Biochemist: The target is a cupin domain-containing protein from Gaiella sp., and the binder is a nanobody. Both chains are numbered sequentially from their first residue.
Target sequence: MDVVDLITLEGRGPAWGAASEELNATLLVWREGEGQPDHVNEERDVALVALEGSGLLVVDGDEHALAAGTLAIVPRGANRSVVAGPDGLRCLTVHRRRGGLGLGDFRGARAGEQGGRG
Starting nanobody, our first reference: QVQLVESGGGLVQAGGSLRLSCAASGSISSVSLDGWYRQAPGKQRELVATILGRRVTYYADSVKGRFTISRDNAKNTVYLQMNSLKPEDTAVYYCRHPVLGRGGTEDYWGQGTQVTVSS

Predicted structure:
């Protein structure tokens, strides 16, 4: 079990990650204009928590301002993107570690992913 | 490739107004961040205003209450309305449009437009 201070961790992009049997957690640290281009996670909902800074989350064309304390649950299948604002953006993502239907997914059985990307 | 073209600069008396435009063409980002920066002679380039998406805005302290950034997505154009202009606003103004890609962020800048505020 890891206990970590997400505010003081250093890094850029994926700055930290941890996994359990059920969950992947990733700390993302972006400077202004950095982020994630449009993409879809077909299998997993993603919780995104903004910890510091500012940014914009777009989900299926709907815009959501991000500031410290903002939580978004982005459903699987949605098209999403994130961009950091002028003060950068520090955020945590959490999602299920494996695809939803079966144990022994051949990808998960051989090499598990560390840290999810939203 | 993205191309950015600024317009609307010029010479204006203190207290006057100008409206800058930045028209974008080519492949634009799926996330929308646009900014105006300025550089006065002998100074470093500084941020003036940023707009994220349609309505999330940020302004430098020196221009708050006087300048307004806005976007017309149908025209792929970002505007900077500059009111109550002061001689210290004299600078070349640049627009910026970062494009997020799989390999990182690629910055595009306009050529710059001169704003000169006379006393």
């Amino acid at each position: 079990m890891d206990v970590v201070d997400l505010i003081t961790l250093e890094g850029r992009g994926p700055a930290w990650g941890a996994a359990s049997e059920e969950l992947n957690a990733t700390l993302l640290v972006w400077r202004e204009g950095e982020g994630q281009p449009d993409h879809v996670n077909e299998e997993r909902d993603v919780a995104l928590v903004a910890l510091e800074g500012s940014g914009l989350l777009v989900v299926d064309g709907d815009e959501h301002a991000l500031a410290a304390g903002t939580l978004a649950i982005v459903p699987r299948g949605a098209n999403r993107s994130v961009v950091a604002g002028p003060d950068g953006l520090r955020c945590l993502t959490v999602h299920r570690r494996r695809g939803g239907l079966g144990l022994g997914d051949f990808r998960g059985a051989r090499a598990g992913e560390q840290g999810g990307r939203g | 490739q993205v191309q950015l073209v600024e317009s609307g600069g010029g010479l204006v008396q203190a207290g006057g107004s100008l409206r800058l435009s930045c028209a974008a063409s080519g492949s634009i980002s799926s996330v929308s961040l646009d900014g105006w920066y300025r550089q006065a002679p002998g100074k470093q380039r500084e941020l003036v205003a940023t707009i994220l998406g349609r309505r999330v805005t940020y302004y430098a302290d020196s221009v708050k209450g006087r300048f307004t950034i806005s976007r017309d997505n149908a025209k792929n154009t970002v505007y900077l309305q500059m009111n109550s202009l002061k001689p210290e606003d004299t600078a070349v103004y640049y627009c910026r449009h970062p494009v997020l890609g799989r390999g990182g962020t690629e910055d595009y800048w306009g050529q710059g437009t001169q704003v000169t505020v006379s006393s």
All the structures and binding outcomes here are computed, not measured, so each is a prediction. In the first round, L100 in CDR3 packs against the target's E34, G35, Q36, P37 and V83. How does L100W look for binding?

Structural biologist: Poor: predicted binding deteriorates sharply, so L100 stays. The model can't place W100 with confidence, so there are no new contacts to read. Tryptophan is much bulkier than leucine, and probably doesn't fit the space that L100 fills.

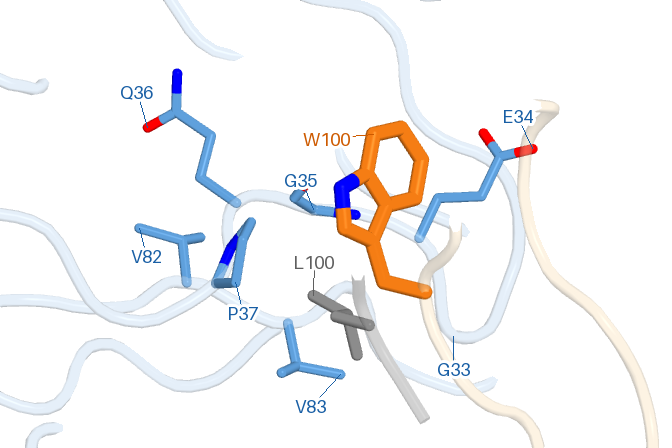
Close-up of L100W, with the old side chain in gray, the new one in orange and target residues including E34, Q36, P37 and V83 in blue. Here and below, any dashes link polar atoms that lie close in one sampled model; the description keeps to bonds found in a majority of the models.

Biochemist: Next is L52 in CDR2, which packs on the target's G55, L56 and G85. What happens to predicted affinity when L52H is introduced?

Structural biologist: Predicted affinity falls a long way, and the reference is unchanged. H52 has no reliable modelled position. The likely problem is polarity: histidine is a poorer partner than leucine for a nonpolar residue like the target's L56.

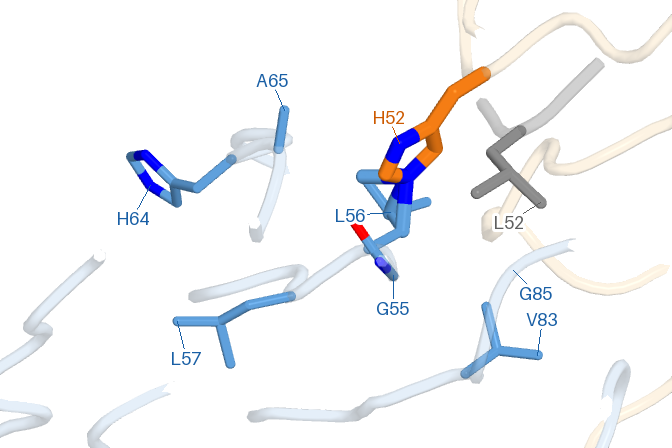
Close-up of L52H beside target residues G55, L56 and G85.

Biochemist: V31 in CDR1 packs on the target's V83. Is V31M predicted to bind less well than the reference?

Structural biologist: No, comparable binding is predicted, and V31 is kept. M31 makes no lasting contact with the target in the model, while the binder's Y58 gains a hydrogen bond to the target's S54. Perhaps that gain offsets the lost packing.

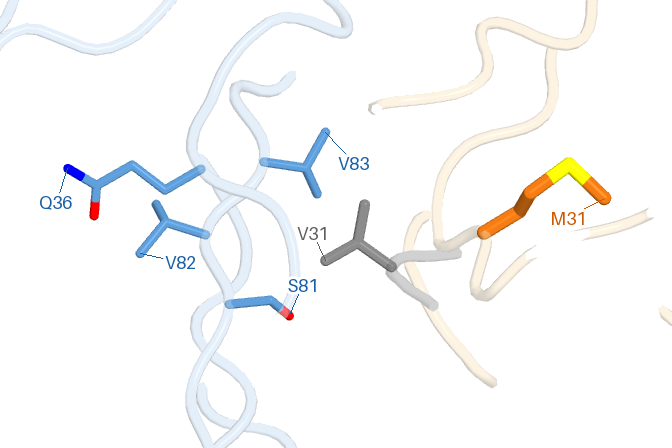
Close-up of V31M with target residues S81, V82 and V83.

Biochemist: In CDR3, P98 packs on the target's G33. How is the predicted favourability of binding affected by P98L?

Structural biologist: It is predicted to go up, so L98 joins the reference. L98 now lies against the target's E32 instead of G33. Nearby, the binder's L33 trades V83 for G85, and V56 picks up L56. Leucine's larger, more flexible side chain may allow this rearrangement, which adds nonpolar contact at V56.

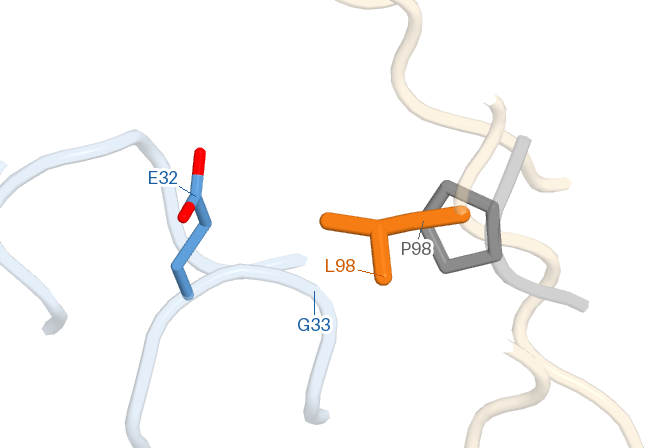
Close-up of P98L with target residues E32 and G33.

Biochemist: S30 in CDR1 hydrogen-bonds to the target's D38. If S30G were made, would predicted binding suffer?

Structural biologist: No, it is predicted to hold steady, though with no gain to justify a change, S30 stays. Glycine has no side chain to replace that hydrogen bond, and the binder's L52 also loses its contact with G85. The S30 bond probably contributes little overall.

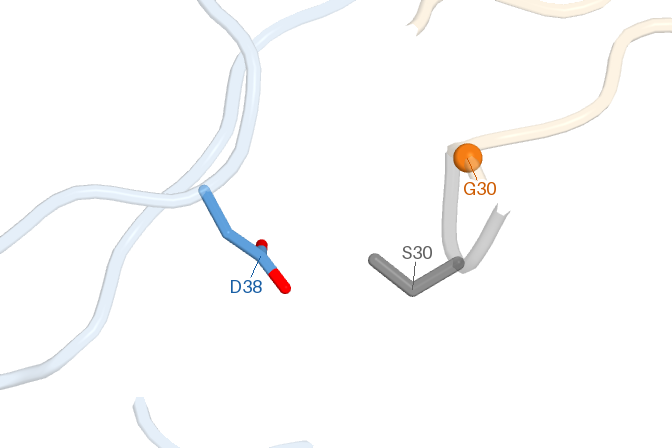
Close-up of S30G with target residue D38.

Biochemist: This round has two mutations, L52N in CDR2 and R102L in CDR3. L52 packs on G55, L56 and G85 of the target, while R102 only grazes P37. How does the pair look?

Structural biologist: Poor, with a large predicted loss, so neither is kept. Neither new residue is placed confidently. Asparagine is polar where leucine met a nonpolar surface, which may be much of the trouble, but the pair can't be separated.

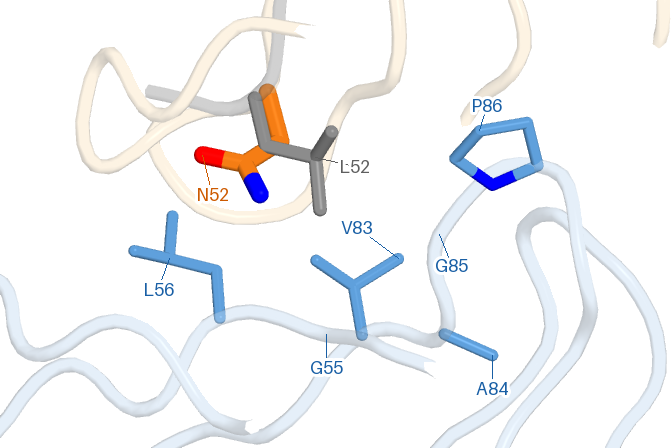
Close-up of L52N, laid onto the earlier design's pose, with target residues G55, L56 and G85.

Biochemist: Two more in CDR2: R55S and Y58I. R55 makes a hydrogen bond to the target's E63 through its backbone, and Y58 packs on S54 and P86. What happens to predicted affinity?

Structural biologist: Predicted affinity rises, and both mutations enter the reference. S55 keeps the backbone bond and adds a side-chain hydrogen bond to E63. I58 still packs on P86 but leaves S54. Elsewhere, the binder's L33 regains V83 and L52 loses G85. The extra bond at E63 is a plausible contributor, but the two changes were only tested together.

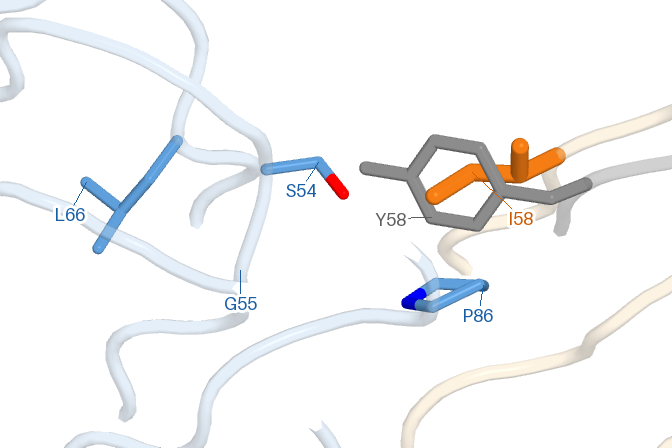
Close-up of Y58I with target residues S54 and P86.

Biochemist: Now S55A comes with T105S in CDR3. S55 has its two hydrogen bonds to E63; T105 packs on the target's G33 and hydrogen-bonds to its backbone. Is the pair predicted to bind less well than the reference?

Structural biologist: Yes, the predicted binding is much weaker, so S55 and T105 remain. A55 hardly meets E63, and S105 keeps its hydrogen bond but not its packing. New contacts from V31 to V83 and from L98 to G33 don't rescue the design. Alanine can't form the side-chain hydrogen bond that serine made, a likely part of the loss, though T105S may share the blame.

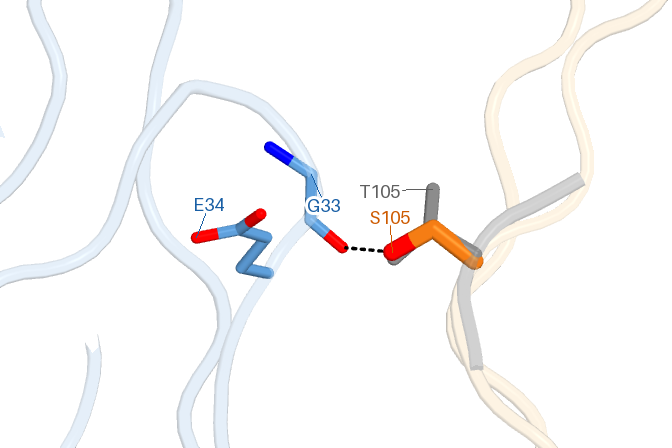
Close-up of T105S with target residues G33 and E34.

Biochemist: The next pair is G53K in CDR2 and L100H in CDR3. G53 sits at the edge of L56 and E63, and L100 still packs on E34, G35, Q36, P37 and V83. How is predicted favourability affected?

Structural biologist: It is predicted to go down steeply, and the reference stands. Neither new side chain has a dependable position. Histidine is more polar than leucine and so probably less suited to packing at 100, but G53K could also be responsible.

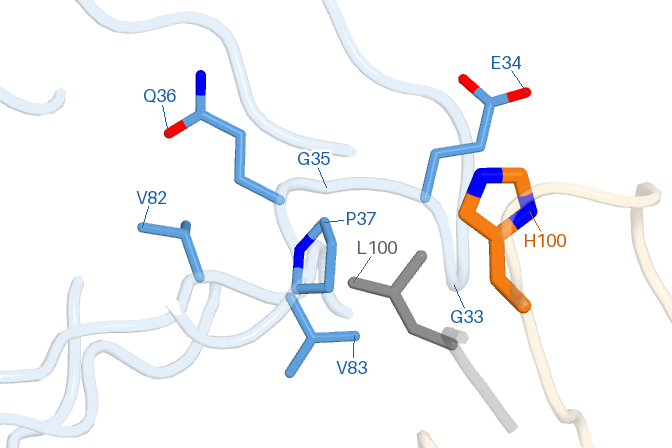
Close-up of L100H with target residues E34, G35, Q36, P37 and V83.

Biochemist: V31I in CDR1 is paired with V99A in CDR3. In the current reference, neither valine holds a steady contact with the target. Would predicted binding suffer?

Structural biologist: No, it is predicted to improve, and both mutations are carried forward. I31 now packs on the target's S81, V82 and V83, while A99 still makes no steady contact. Isoleucine's extra bulk probably helps it reach that strand, though V99A's share is unknown.

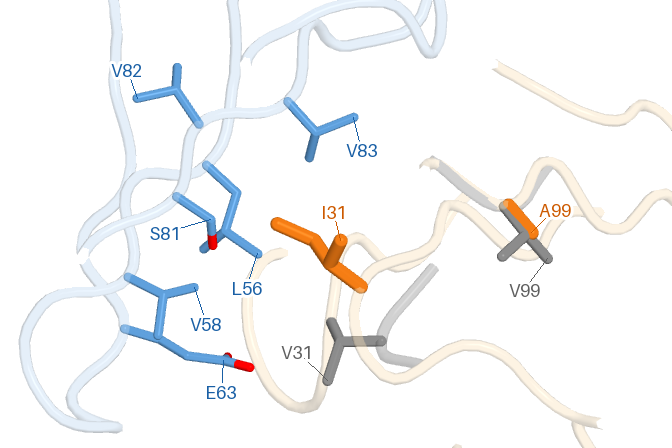
Close-up of V31I and V99A with target residues S81, V82 and V83.

Biochemist: I58F in CDR2 now comes with R96K in CDR3. I58 packs on P86, and R96 forms a salt bridge with the target's E32. How does this look?

Structural biologist: Poor: binding is predicted to deteriorate greatly, so I58 and R96 stay. Both direct contacts survive, since F58 packs on P86 and K96 keeps the salt bridge. The losses are elsewhere: L33 leaves V83, R54 loses its bond to G61's backbone, and S55 loses its backbone bond to E63. L52 does regain G85. The bulkier phenylalanine may disturb its CDR2 neighbours, but the contacts don't settle which mutation matters.

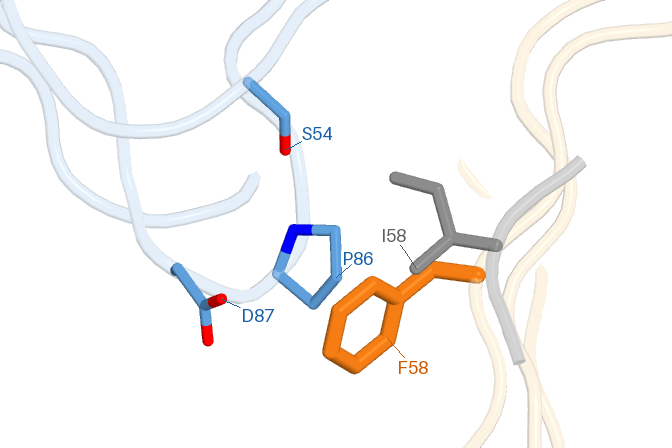
Close-up of I58F with target residues S54, P86 and D87.

Biochemist: Next, L33I in CDR1 with L98T in CDR3. L33 packs on the target's E32, V83 and G85, and L98 on E32. What happens to predicted affinity?

Structural biologist: Predicted affinity falls, and both leucines are retained. I33 keeps only V83, T98 just brushes G33, and the framework residue Y37 loses its hydrogen bond to E32. Threonine is smaller and more polar than leucine, which may weaken packing at 98, but L33I changes too.

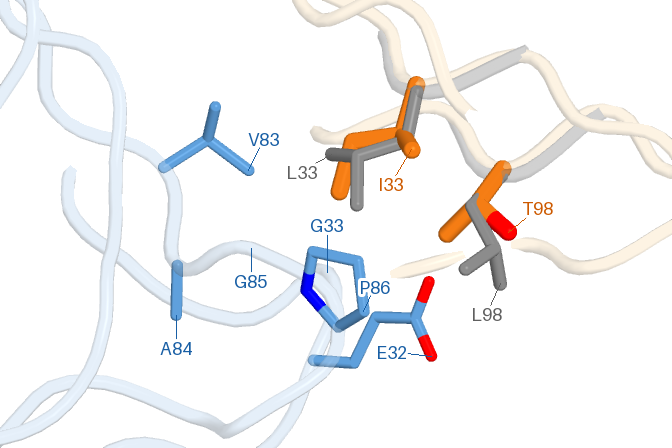
Close-up of L33I and L98T with target residues E32, G33, V83 and G85.

Biochemist: L52P and R54Q are both in CDR2. L52 packs on G55 and L56. R54 has a salt bridge and packing with E63, a backbone hydrogen bond to it, and a side-chain hydrogen bond to G61's backbone. Is binding predicted to be weaker than the reference's?

Structural biologist: Yes, far weaker by prediction, and the reference holds. The model places neither new residue with confidence. Glutamine has no charge, so it can't form the salt bridge with E63. That likely hurts, but L52P may hurt as well.

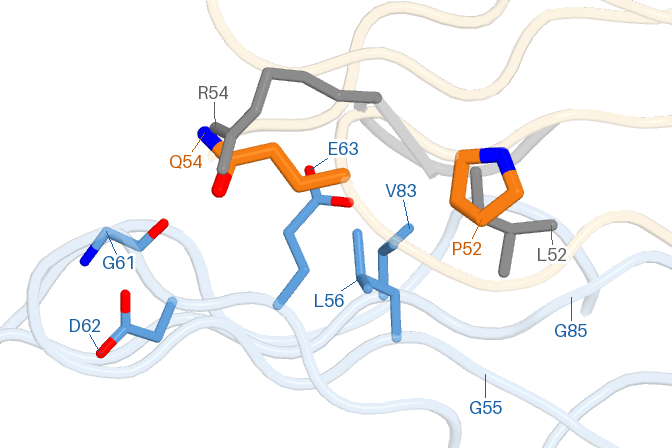
Close-up of L52P and R54Q, laid onto the earlier design's pose, with target residues G55, L56, G61 and E63.

Biochemist: S55T and V56K are neighbours in CDR2. S55 makes two hydrogen bonds to E63, and V56 packs on the target's L56 and A65. How is predicted favourability affected?

Structural biologist: It is predicted to drop heavily, so S55 and V56 stay. T55 keeps both bonds, whereas K56 keeps A65 but loses L56. A charged lysine is probably a poor match for that nonpolar pair, although S55T isn't cleared by this test.

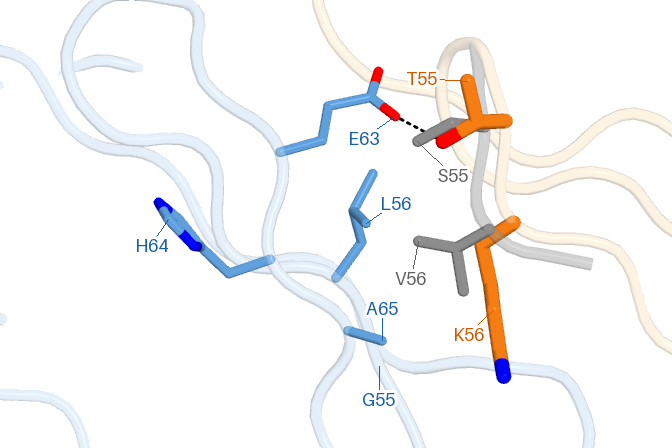
Close-up of S55T and V56K with target residues L56, E63 and A65.

Biochemist: R54D in CDR2 comes with L100I in CDR3. R54 has the same contacts with E63 and G61, and L100 the same packing on E34 through P37 and V83. Would predicted binding suffer?

Structural biologist: Yes, severely, by prediction, and neither is adopted. Both new residues lack a trustworthy pose. Aspartate would put a negative charge near the negative E63, so repulsion is a likely factor. L100I's part can't be judged.

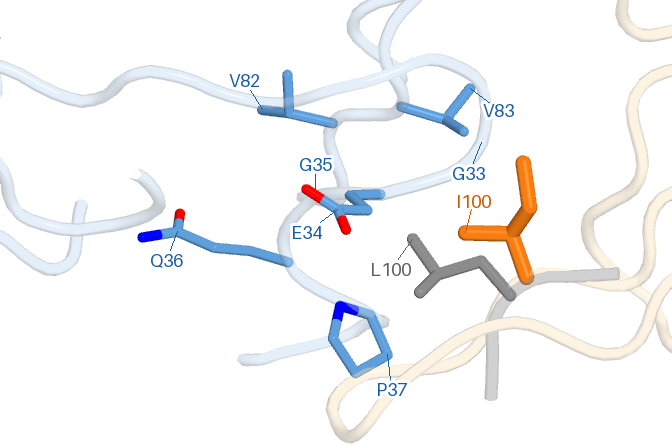
Close-up of L100I, laid onto the earlier design's pose, with target residues E34, G35, Q36, P37 and V83.

Biochemist: G53V and I58Y, both in CDR2. G53 barely reaches L56 and E63, and I58 packs on P86. How does the pair look?

Structural biologist: Poor: binding is predicted to weaken, and the reference is unchanged. Yet contacts increase: V53 packs on L56 and E63, Y58 packs on S54 and P86 and hydrogen-bonds to S54, L33 adds G33, and L52 adds G85. The contacts don't explain this result.

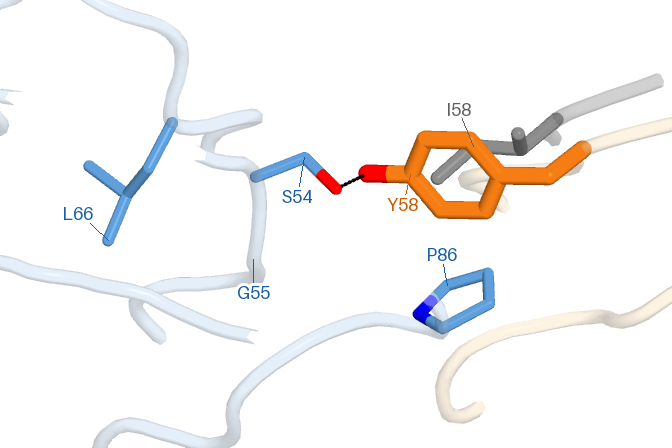
Close-up of I58Y with target residues S54 and P86.

Biochemist: That was the last round. Which design is best overall?

Structural biologist: The reference from the V31I and V99A round. It carries V31I, R55S, Y58I, P98L and V99A, and is predicted to bind far better than the starting nanobody.
Final nanobody: QVQLVESGGGLVQAGGSLRLSCAASGSISSISLDGWYRQAPGKQRELVATILGRSVTIYADSVKGRFTISRDNAKNTVYLQMNSLKPEDTAVYYCRHLALGRGGTEDYWGQGTQVTVSS

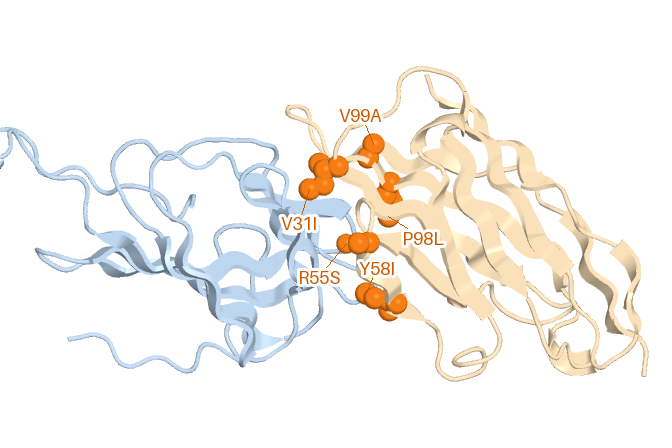
The whole final complex, with the target in pale blue, the binder in pale orange and the side chains that differ from the start as orange spheres.

Biochemist: So what does this target want from a binder?

Structural biologist: The predictions favor nonpolar side chains against its nonpolar patches. Leucine at 100 is the clearest case: tryptophan alone was costly there, and histidine and isoleucine failed in pairs. Leucine at 52 faces G55 and L56; histidine alone failed, as did pairs with asparagine or proline. At 98, leucine beat proline on its own.

Biochemist: And the charged and polar positions?

Structural biologist: E63 favors a positive arginine at 54, and both pairs that removed that charge did badly. Serine at 55 adds hydrogen bonds to E63. R96 pairs with E32, but lysine there was only tested beside I58F, so its effect is open. T105 is worth keeping at G33, with similar doubt.

Biochemist: Where is there freedom, and what should be avoided?

Structural biologist: Position 30 looks tolerant, since losing its bond to D38 changed little. At 31, methionine was neutral, and isoleucine came with a gain shared with V99A. Isoleucine at 58 and valine at 56 are favored, but only from paired tests. Avoid polar replacements at 52, a negative charge at 54 and, more tentatively, lysine at 56. And don't simply count contacts: the last round added several, yet its predicted binding was still weaker than the reference's.